Engineer: How does a nanobody grip a site where tryptophan rings lie among charged side chains and loop backbone? It has to cover the greasy parts while offering partners to the polar groups it buries. The target is a YwqJ-related putative deaminase from Pseudomonas.

Target sequence: MTVTVDALIRVADGEKRRGRMSGAASELNVKNRFFWGVSSFEHPVHQMVQDALSRVPSGTRAPWHGWCAEVSCLSQSFDDSVDPDGGAIRTINIGGSGKGHGKLKKPCTSCDVLLKDLGVNHA

Starting nanobody: DVQLQESGGGSVQAGGSLTLSCTASGLNFRYNILGWYRQAPGKERELIATIASNGFTYYKDSVQGRFIITRDNTGDNTKSTVTLQMNRLKPEDTAVYYCNTGEEGDEEQTWGQGTRVTVSS

A model of the two together, with the target as the first chain:
Amino acid sequence: MTVTVDALIRVADGEKRRGRMSGAASELNVKNRFFWGVSSFEHPVHQMVQDALSRVPSGTRAPWHGWCAEVSCLSQSFDDSVDPDGGAIRTINIGGSGKGHGKLKKPCTSCDVLLKDLGVNHA
Amino acid sequence: DVQLQESGGGSVQAGGSLTLSCTASGLNFRYNILGWYRQAPGKERELIATIASNGFTYYKDSVQGRFIITRDNTGDNTKSTVTLQMNRLKPEDTAVYYCNTGEEGDEEQTWGQGTRVTVSS
């Protein structure tokens, strides 16, 4: 079953229930294969994503370079041998971040470059 | 209130080493990125190193290989210590060094008071 909108909101709600007051959650869709991630994730980052992160110009990098919710999604897609090229990603705020819980947010400056490098569209 | 306190600054000859420390408290640091910025006289504050709870680190190119950032959180993540080991120091590293914390989605970052590092030729 594919539950894109509800699933992303549920991920953010889950983080909030665990006491998280800020952050972001992302959903990556690659030909109806879905990956969900949160910012400041604790899993390793796949080498393909690490390489792409190293190509982001240093003057463009956000302070949290490498810890974006989008990075988590991308890392998981490569872990499952799914090339994210042509995929679509949506990112929402957790807690009091940005425009408020569950509200759509744009990629940070690091992930804006990263997504373009890997051929992923964002909302 | 988030509290950040830097220490370890001082004067050293070129080629020397210093270790900076920052104690952070006042929120759950499980999700916060901890890092170091520096500001040389007449220059803008610049990011030099960061570290996340997952161990992933970032270094500015000019300090890569010379500086090492590490962190240690208390078991409940209410306190964190971040350390910057600075090796093979150069006069260009002379600056006030600031500890910083934040996470994606924050509109504001929290800063420490700063610790001065002077590297003599």

Analyst: Whatever is said here about structure or binding comes from computation, with no measurement behind it. Numbering is sequential along each chain, without an antibody scheme.

The binder's Ile33, Ala52 and Phe56 start against the target's Trp67. In CDR1, its Tyr31 rests on target Arg20 and Ser40, and its Arg30 pairs with target Glu42. In CDR3, its Glu104 nestles among target Ala24, Ser39, Trp64 and Cys68, forming a salt bridge with target Lys105. This design is our first reference.

Engineer: What happens with glutamine in place of Glu103, in the binder's CDR3?

Analyst: Predicted affinity is higher. Glutamate formed a salt bridge with target Arg20 and hydrogen bonds to target Ser22 and the Gly23 backbone. Glutamine hydrogen-bonds to that arginine and still lies against the serine. A neutral amide may be cheaper to bury, especially beside the binder's acidic Glu104. This mutant becomes the reference.

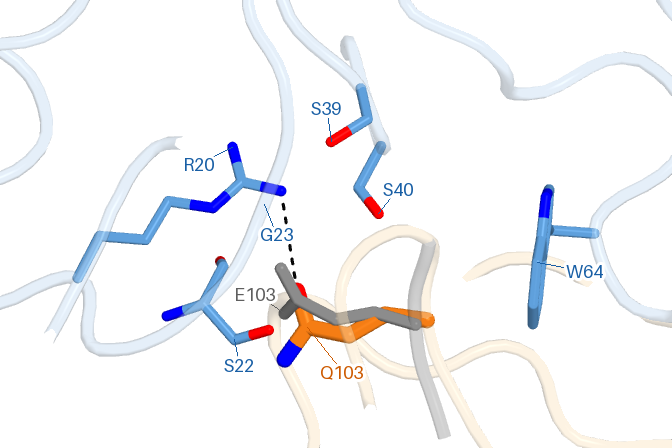
Glutamine in place of Glu103 near target Arg20 and Ser22, with the old side chain gray, the new one orange and target residues blue. Throughout, dashed lines are the polar contacts of just the one model drawn; only those that persist from model to model count as bonds in the text.

Engineer: And proline in place of Ile33, tryptophan in place of Tyr58 and serine in place of Glu107?

Analyst: The calculation disfavors them. Proline still meets target Trp64 and Trp67, and serine gives up only a faint contact. In CDR2, tryptophan lies against target Arg61 and His65 as tyrosine did, but lacks its hydrogen bond to the arginine. That loss could matter, though the three effects cannot be separated.

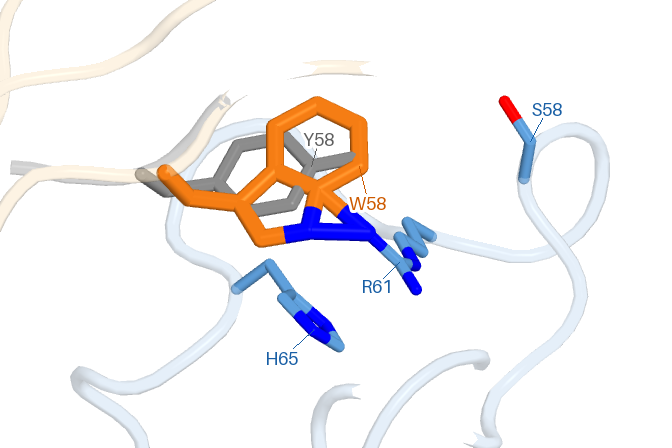
Tryptophan in place of Tyr58, with target Ser58, Arg61 and His65.

Engineer: What about aspartate in place of Tyr31, tyrosine in place of Asn54 and tyrosine in place of Glu104?

Analyst: That is a far poorer predicted binder, with no reliable model of the complex. The binder's Asn54 lay against target Glu42, and its Tyr31 and Glu104 both made extensive contacts. A bulky ring may not fit the glutamate's niche and cannot replace its salt bridge, but any of the mutations could be responsible.

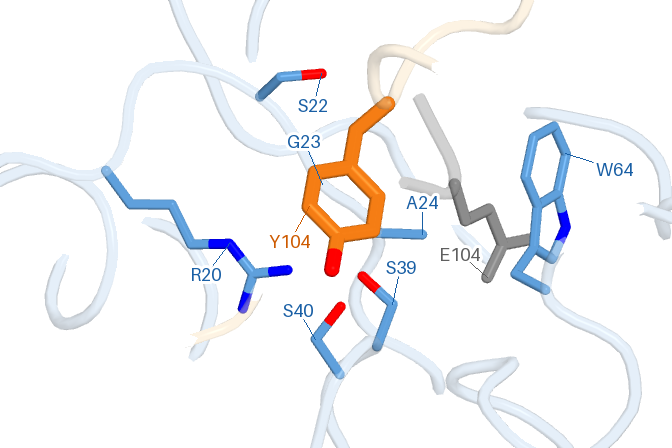
Tyrosine in place of Glu104, laid onto the earlier pose near target Ala24, Ser39 and Trp64.

Engineer: Suppose CDR2 takes asparagine in place of Phe56, phenylalanine in place of Tyr58 and phenylalanine in place of Tyr59.

Analyst: The set is predicted to be beneficial. Asparagine gives up the contact with target Trp67, and the binder's Phe59 only grazes target Arg61. Its Phe58 leaves that arginine for target Leu53 and Gly66. Shedding the hydroxyl may let the ring settle on a less polar patch, although its contribution is not isolated. All three carry forward.

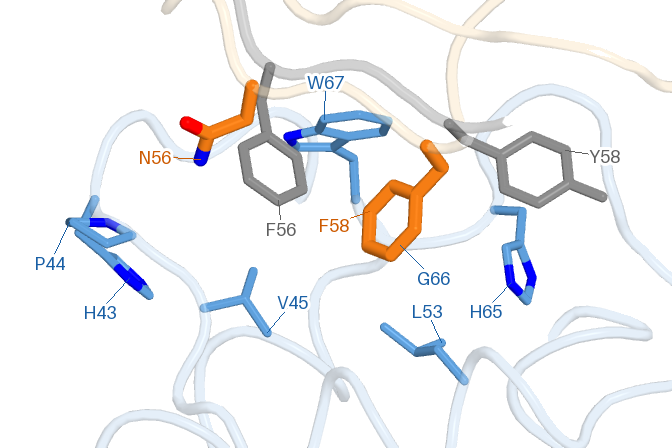
Phenylalanine in place of Tyr58 and asparagine in place of Phe56, with target Val45, Leu53, Gly66 and Trp67.

Engineer: How does the binder fare with alanine in place of Ile33, aspartate in place of Gln103 and phenylalanine in place of Gly105?

Analyst: Predicted affinity is much lower. The binder shifts, and alanine meets target Phe41, whereas isoleucine covered both tryptophans. Aspartate forms a salt bridge with target Arg20, and phenylalanine merely brushes target Trp64. CDR1 loses its hold on target Ser40 and Glu42, which the new charge pair apparently cannot offset.

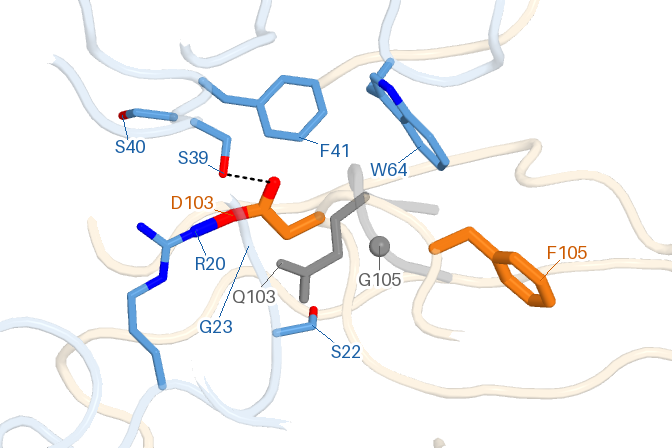
Aspartate in place of Gln103 and phenylalanine in place of Gly105, with target Arg20, Ser22 and Trp64.

Engineer: And aspartate in place of Gln103 alone?

Analyst: It is strongly disfavored by the calculation. Glutamine hydrogen-bonded to target Arg20 and Ser22, while the shorter acid keeps only the serine. The binder again shifts, taking its Tyr31 off target Ser40 and its Ala52 off target Trp67. This one mutation is enough to disturb the other loops.

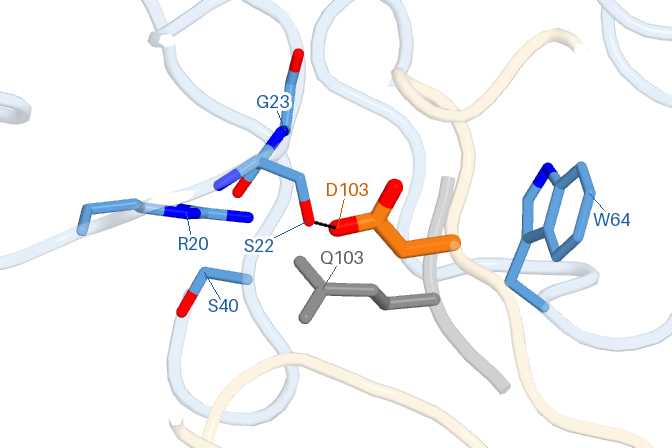
Aspartate in place of Gln103, with target Arg20, Ser22 and Ser40.

Engineer: What of valine in place of Tyr31, proline in place of Thr50 and aspartate in place of Asn56?

Analyst: This is a better predicted binder. Valine preserves the contacts with target Arg20 and Ser40. In CDR2, threonine hardly reached the target, whereas proline sits against target His65 and Trp67, and aspartate also meets that tryptophan. Better coverage of the ring plausibly outweighs losing the salt bridge from binder Arg30. The trio enters the reference.

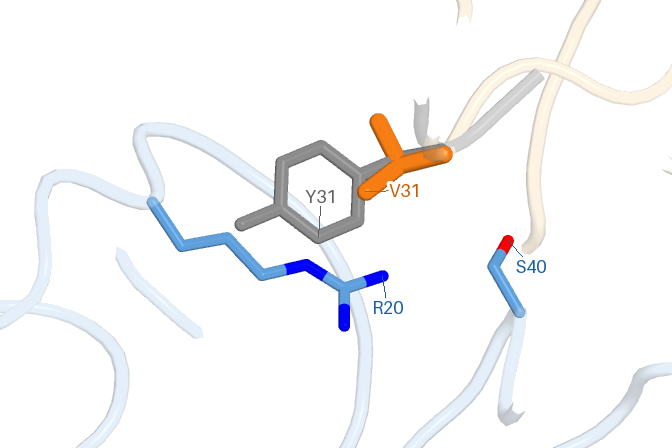
Valine in place of Tyr31, with target Arg20 and Ser40.

Engineer: What does tyrosine in place of Gln103 do?

Analyst: It is predicted to be strongly deleterious. Tyrosine hydrogen-bonds to target Ser22 and lies against target Gly23, but the bond to target Arg20 disappears. The binder's Val31 also stops packing against that arginine and target Ser40, suggesting that the ring disrupts the neighboring loop's fit.

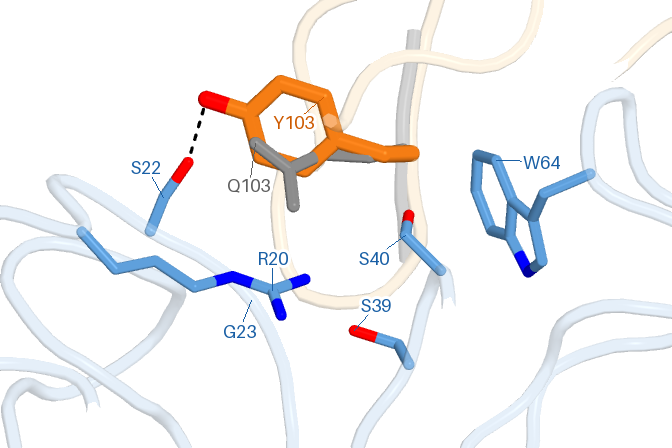
Tyrosine in place of Gln103, with target Arg20, Ser22 and Gly23.

Engineer: Consider alanine in place of Val31, histidine in place of Pro50 and arginine in place of Gln103.

Analyst: The calculation heavily disfavors them and finds no dependable binding arrangement. Arginine would bring positive charge toward target Arg20, histidine might crowd target His65 and Trp67, and alanine offers less surface to target Ser40. These remain untested explanations.

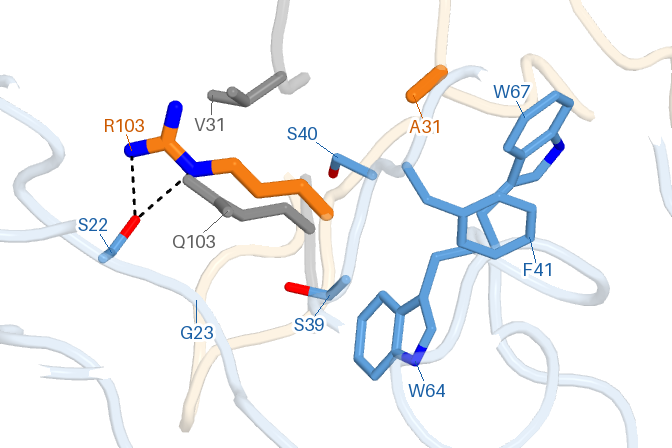
Arginine in place of Gln103 and alanine in place of Val31, with target Ser22, Ser40 and Trp64.

Engineer: And valine in place of Ile33, phenylalanine in place of Asp56 and phenylalanine in place of Gly105?

Analyst: Predicted affinity falls sharply, and the binder's placement is uncertain. The first two positions lay against target Trp67, and the glycine's backbone hydrogen-bonded to target Ser97. The starting binder accommodated Phe56, so I suspect the trimmed isoleucine or the bulk replacing glycine.

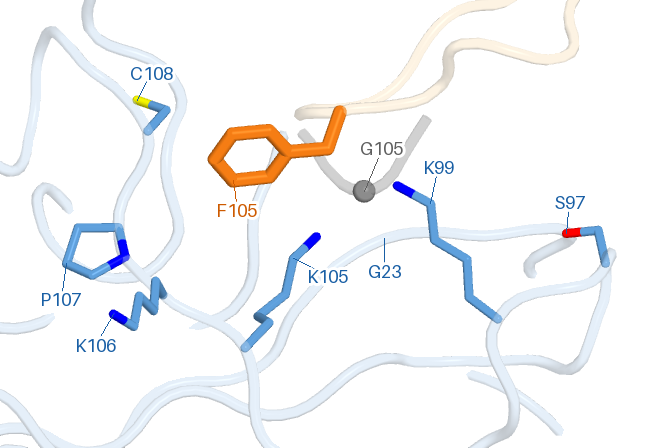
Phenylalanine in place of Gly105, with target Ser97, Lys105 and Cys108.

Engineer: What if glutamate returns in place of Gln103?

Analyst: The result is a much poorer predicted binder. The salt bridge to target Arg20 returns, but the hydrogen bond to target Ser22 goes, as does the packing of binder Val31 on target Arg20 and Ser40. In two backgrounds, then, the amide outranks the acid despite the nearby positive charge.

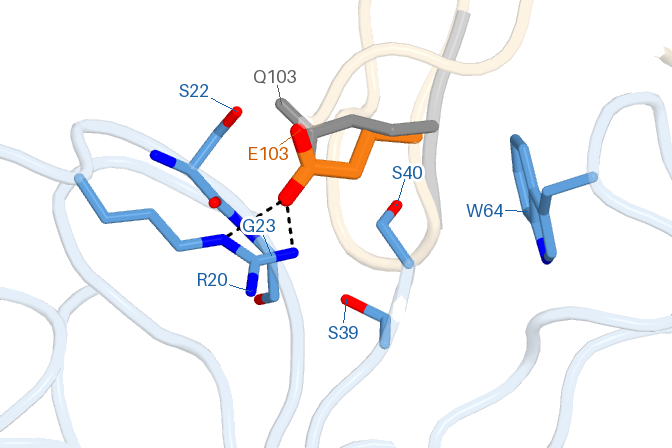
Glutamate in place of Gln103, with target Arg20, Ser22 and Gly23.

Engineer: How about valine in place of Phe58?

Analyst: That mutation is strongly disfavored by the calculation. The ring spanned target Leu53, His65, Gly66 and Trp67, while valine only skims target Arg61, His65 and Trp67. It is hydrophobic but probably too short to fill the space.

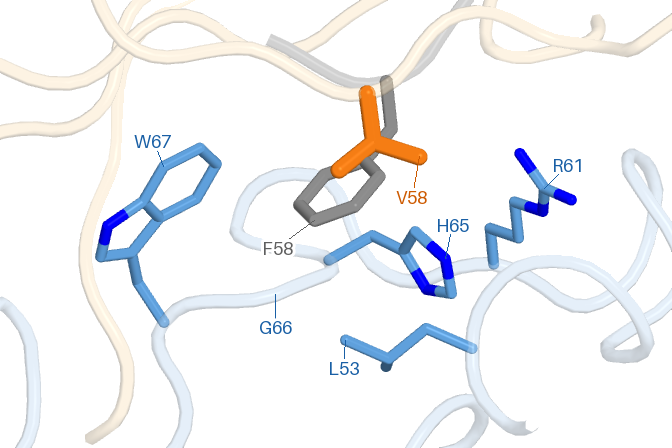
Valine in place of Phe58, with target Leu53, His65 and Trp67.

Engineer: What follows from tyrosine in place of Phe59, glutamine in place of Glu104 and lysine in place of Gly105?

Analyst: They are predicted to be severely deleterious, leaving no trustworthy complex. The binder's Phe59 had little contact to lose. Glutamine would ease repulsion from target Glu70 but forfeit the salt bridge to target Lys105, and the new lysine might repel that same residue. No single cause is established.

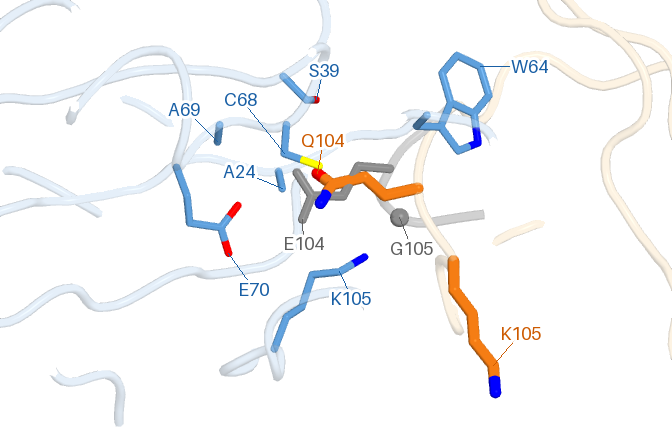
Glutamine in place of Glu104 and lysine in place of Gly105, with target Trp64, Glu70 and Lys105.

Engineer: And tryptophan in place of Phe58?

Analyst: Predicted affinity is far lower. Tryptophan keeps target Leu53, His65 and Trp67, adds target Gln50 and loses target Gly66. The contacts alone do not explain so large a drop, though the wider ring may sit less snugly.

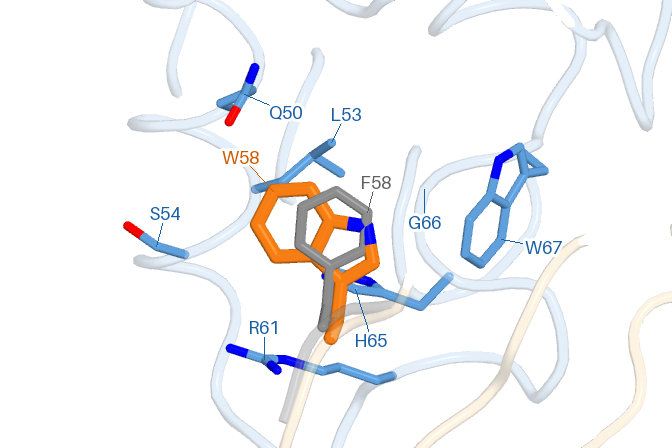
Tryptophan in place of Phe58, with target Gln50, Leu53, His65 and Trp67.

Engineer: What about tyrosine in place of Val31?

Analyst: The calculation favors it. Both residues lie against target Arg20 and Ser40 and bond to the serine through their backbone, but the ring probably covers more surface. The binder's Gln109 also gains contact with target Trp64. The earlier gain thus seems to have come despite valine, and tyrosine rejoins the reference.

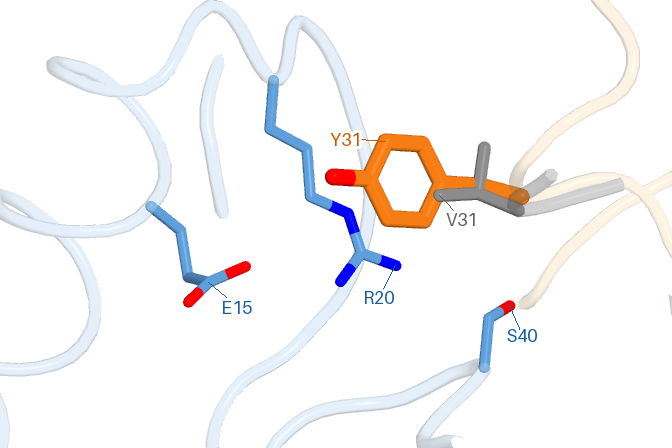
Tyrosine in place of Val31, with target Glu15, Arg20 and Ser40.

Engineer: And asparagine in place of Tyr31?

Analyst: It makes a poorer predicted binder. The backbone hydrogen bond and contact with target Arg20 survive, but packing on target Ser40 does not, consistent with a preference for a broader side chain.

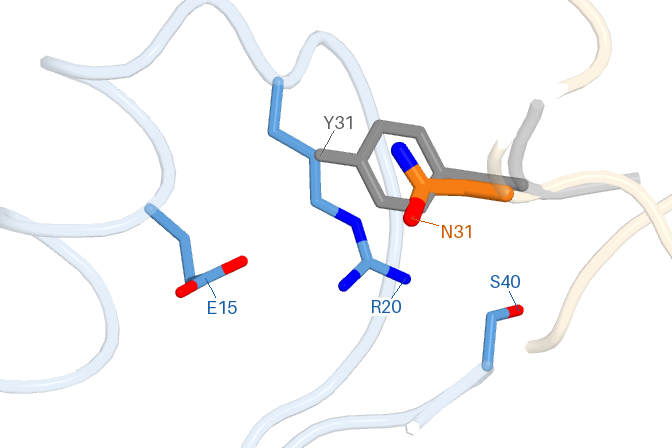
Asparagine in place of Tyr31, with target Glu15, Arg20 and Ser40.

Engineer: Take leucine in place of Arg30, phenylalanine in place of Tyr31 and tyrosine in place of Asp56.

Analyst: Together they lower predicted affinity. Leucine, like arginine, scarcely reaches target Glu42. Phenylalanine retains its predecessor's contacts, and the new tyrosine adds target Pro44 to Trp67. Nothing in these contacts accounts for the decline.

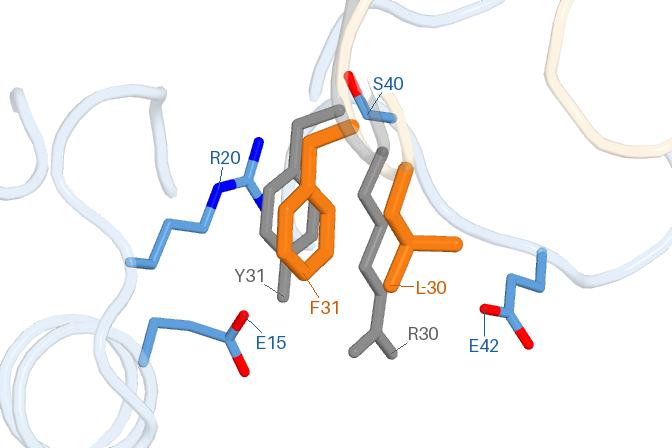
Phenylalanine in place of Tyr31 and leucine in place of Arg30, with target Arg20, Ser40 and Glu42.

Engineer: What happens with isoleucine in place of Phe59, proline in place of Asn100 and proline in place of Gly102?

Analyst: The combination is predicted to be highly deleterious, and no convincing complex emerges. The original residues only brushed target Arg61, Pro63 and Trp64, respectively. Two prolines could distort CDR3, whose backbone positions the binder's Gln103 and Glu104.

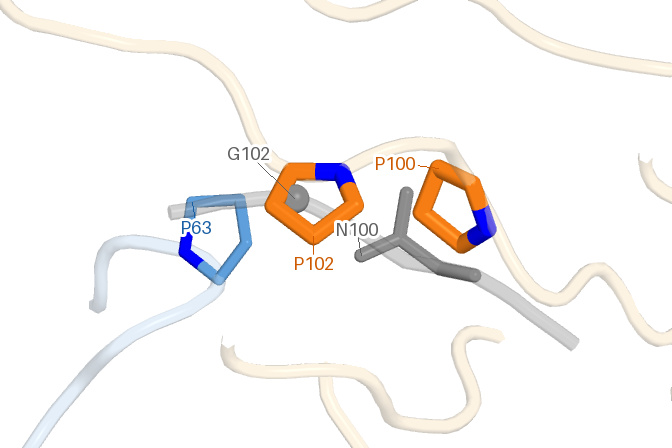
Proline in place of Gly102 and proline in place of Asn100, with target Pro63.

Engineer: Which design comes out best overall?

Analyst: The mutant that restores Tyr31, a far better predicted binder than the start, with a confidently modelled interface. Its differences from the start are Pro50, Asp56, Phe58, Phe59 and Gln103.

Final nanobody: DVQLQESGGGSVQAGGSLTLSCTASGLNFRYNILGWYRQAPGKERELIAPIASNGDTFFKDSVQGRFIITRDNTGDNTKSTVTLQMNRLKPEDTAVYYCNTGQEGDEEQTWGQGTRVTVSS

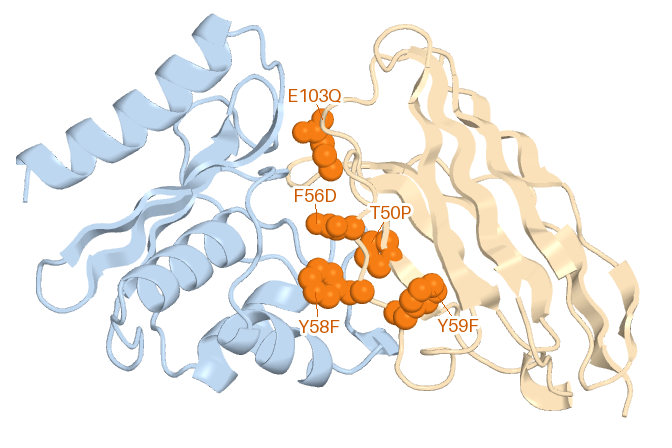
The final complex, with the target pale blue, the binder pale orange and side chains that differ from the start as orange spheres.

Engineer: So what does this target want from a binder?

Analyst: The predictions favor three binder features in single-mutation comparisons: neutral Gln103 hydrogen-bonding to target Arg20 and Ser22, Tyr31 covering target Arg20 and Ser40, and Phe58 spanning target Leu53, His65 and Trp67.

With less direct support, they favor compact nonpolar residues, the binder's Ile33, Pro50 and Ala52, around target Trp67. They also favor keeping binder Glu104 paired with target Lys105, and glycine at binder position 105, where the backbone now bonds to target Gly98.

On the binder, they argue against acids or tyrosine at 103, valine or tryptophan at 58, smaller side chains at 31 and, more tentatively, large residues at 105 or prolines early in CDR3.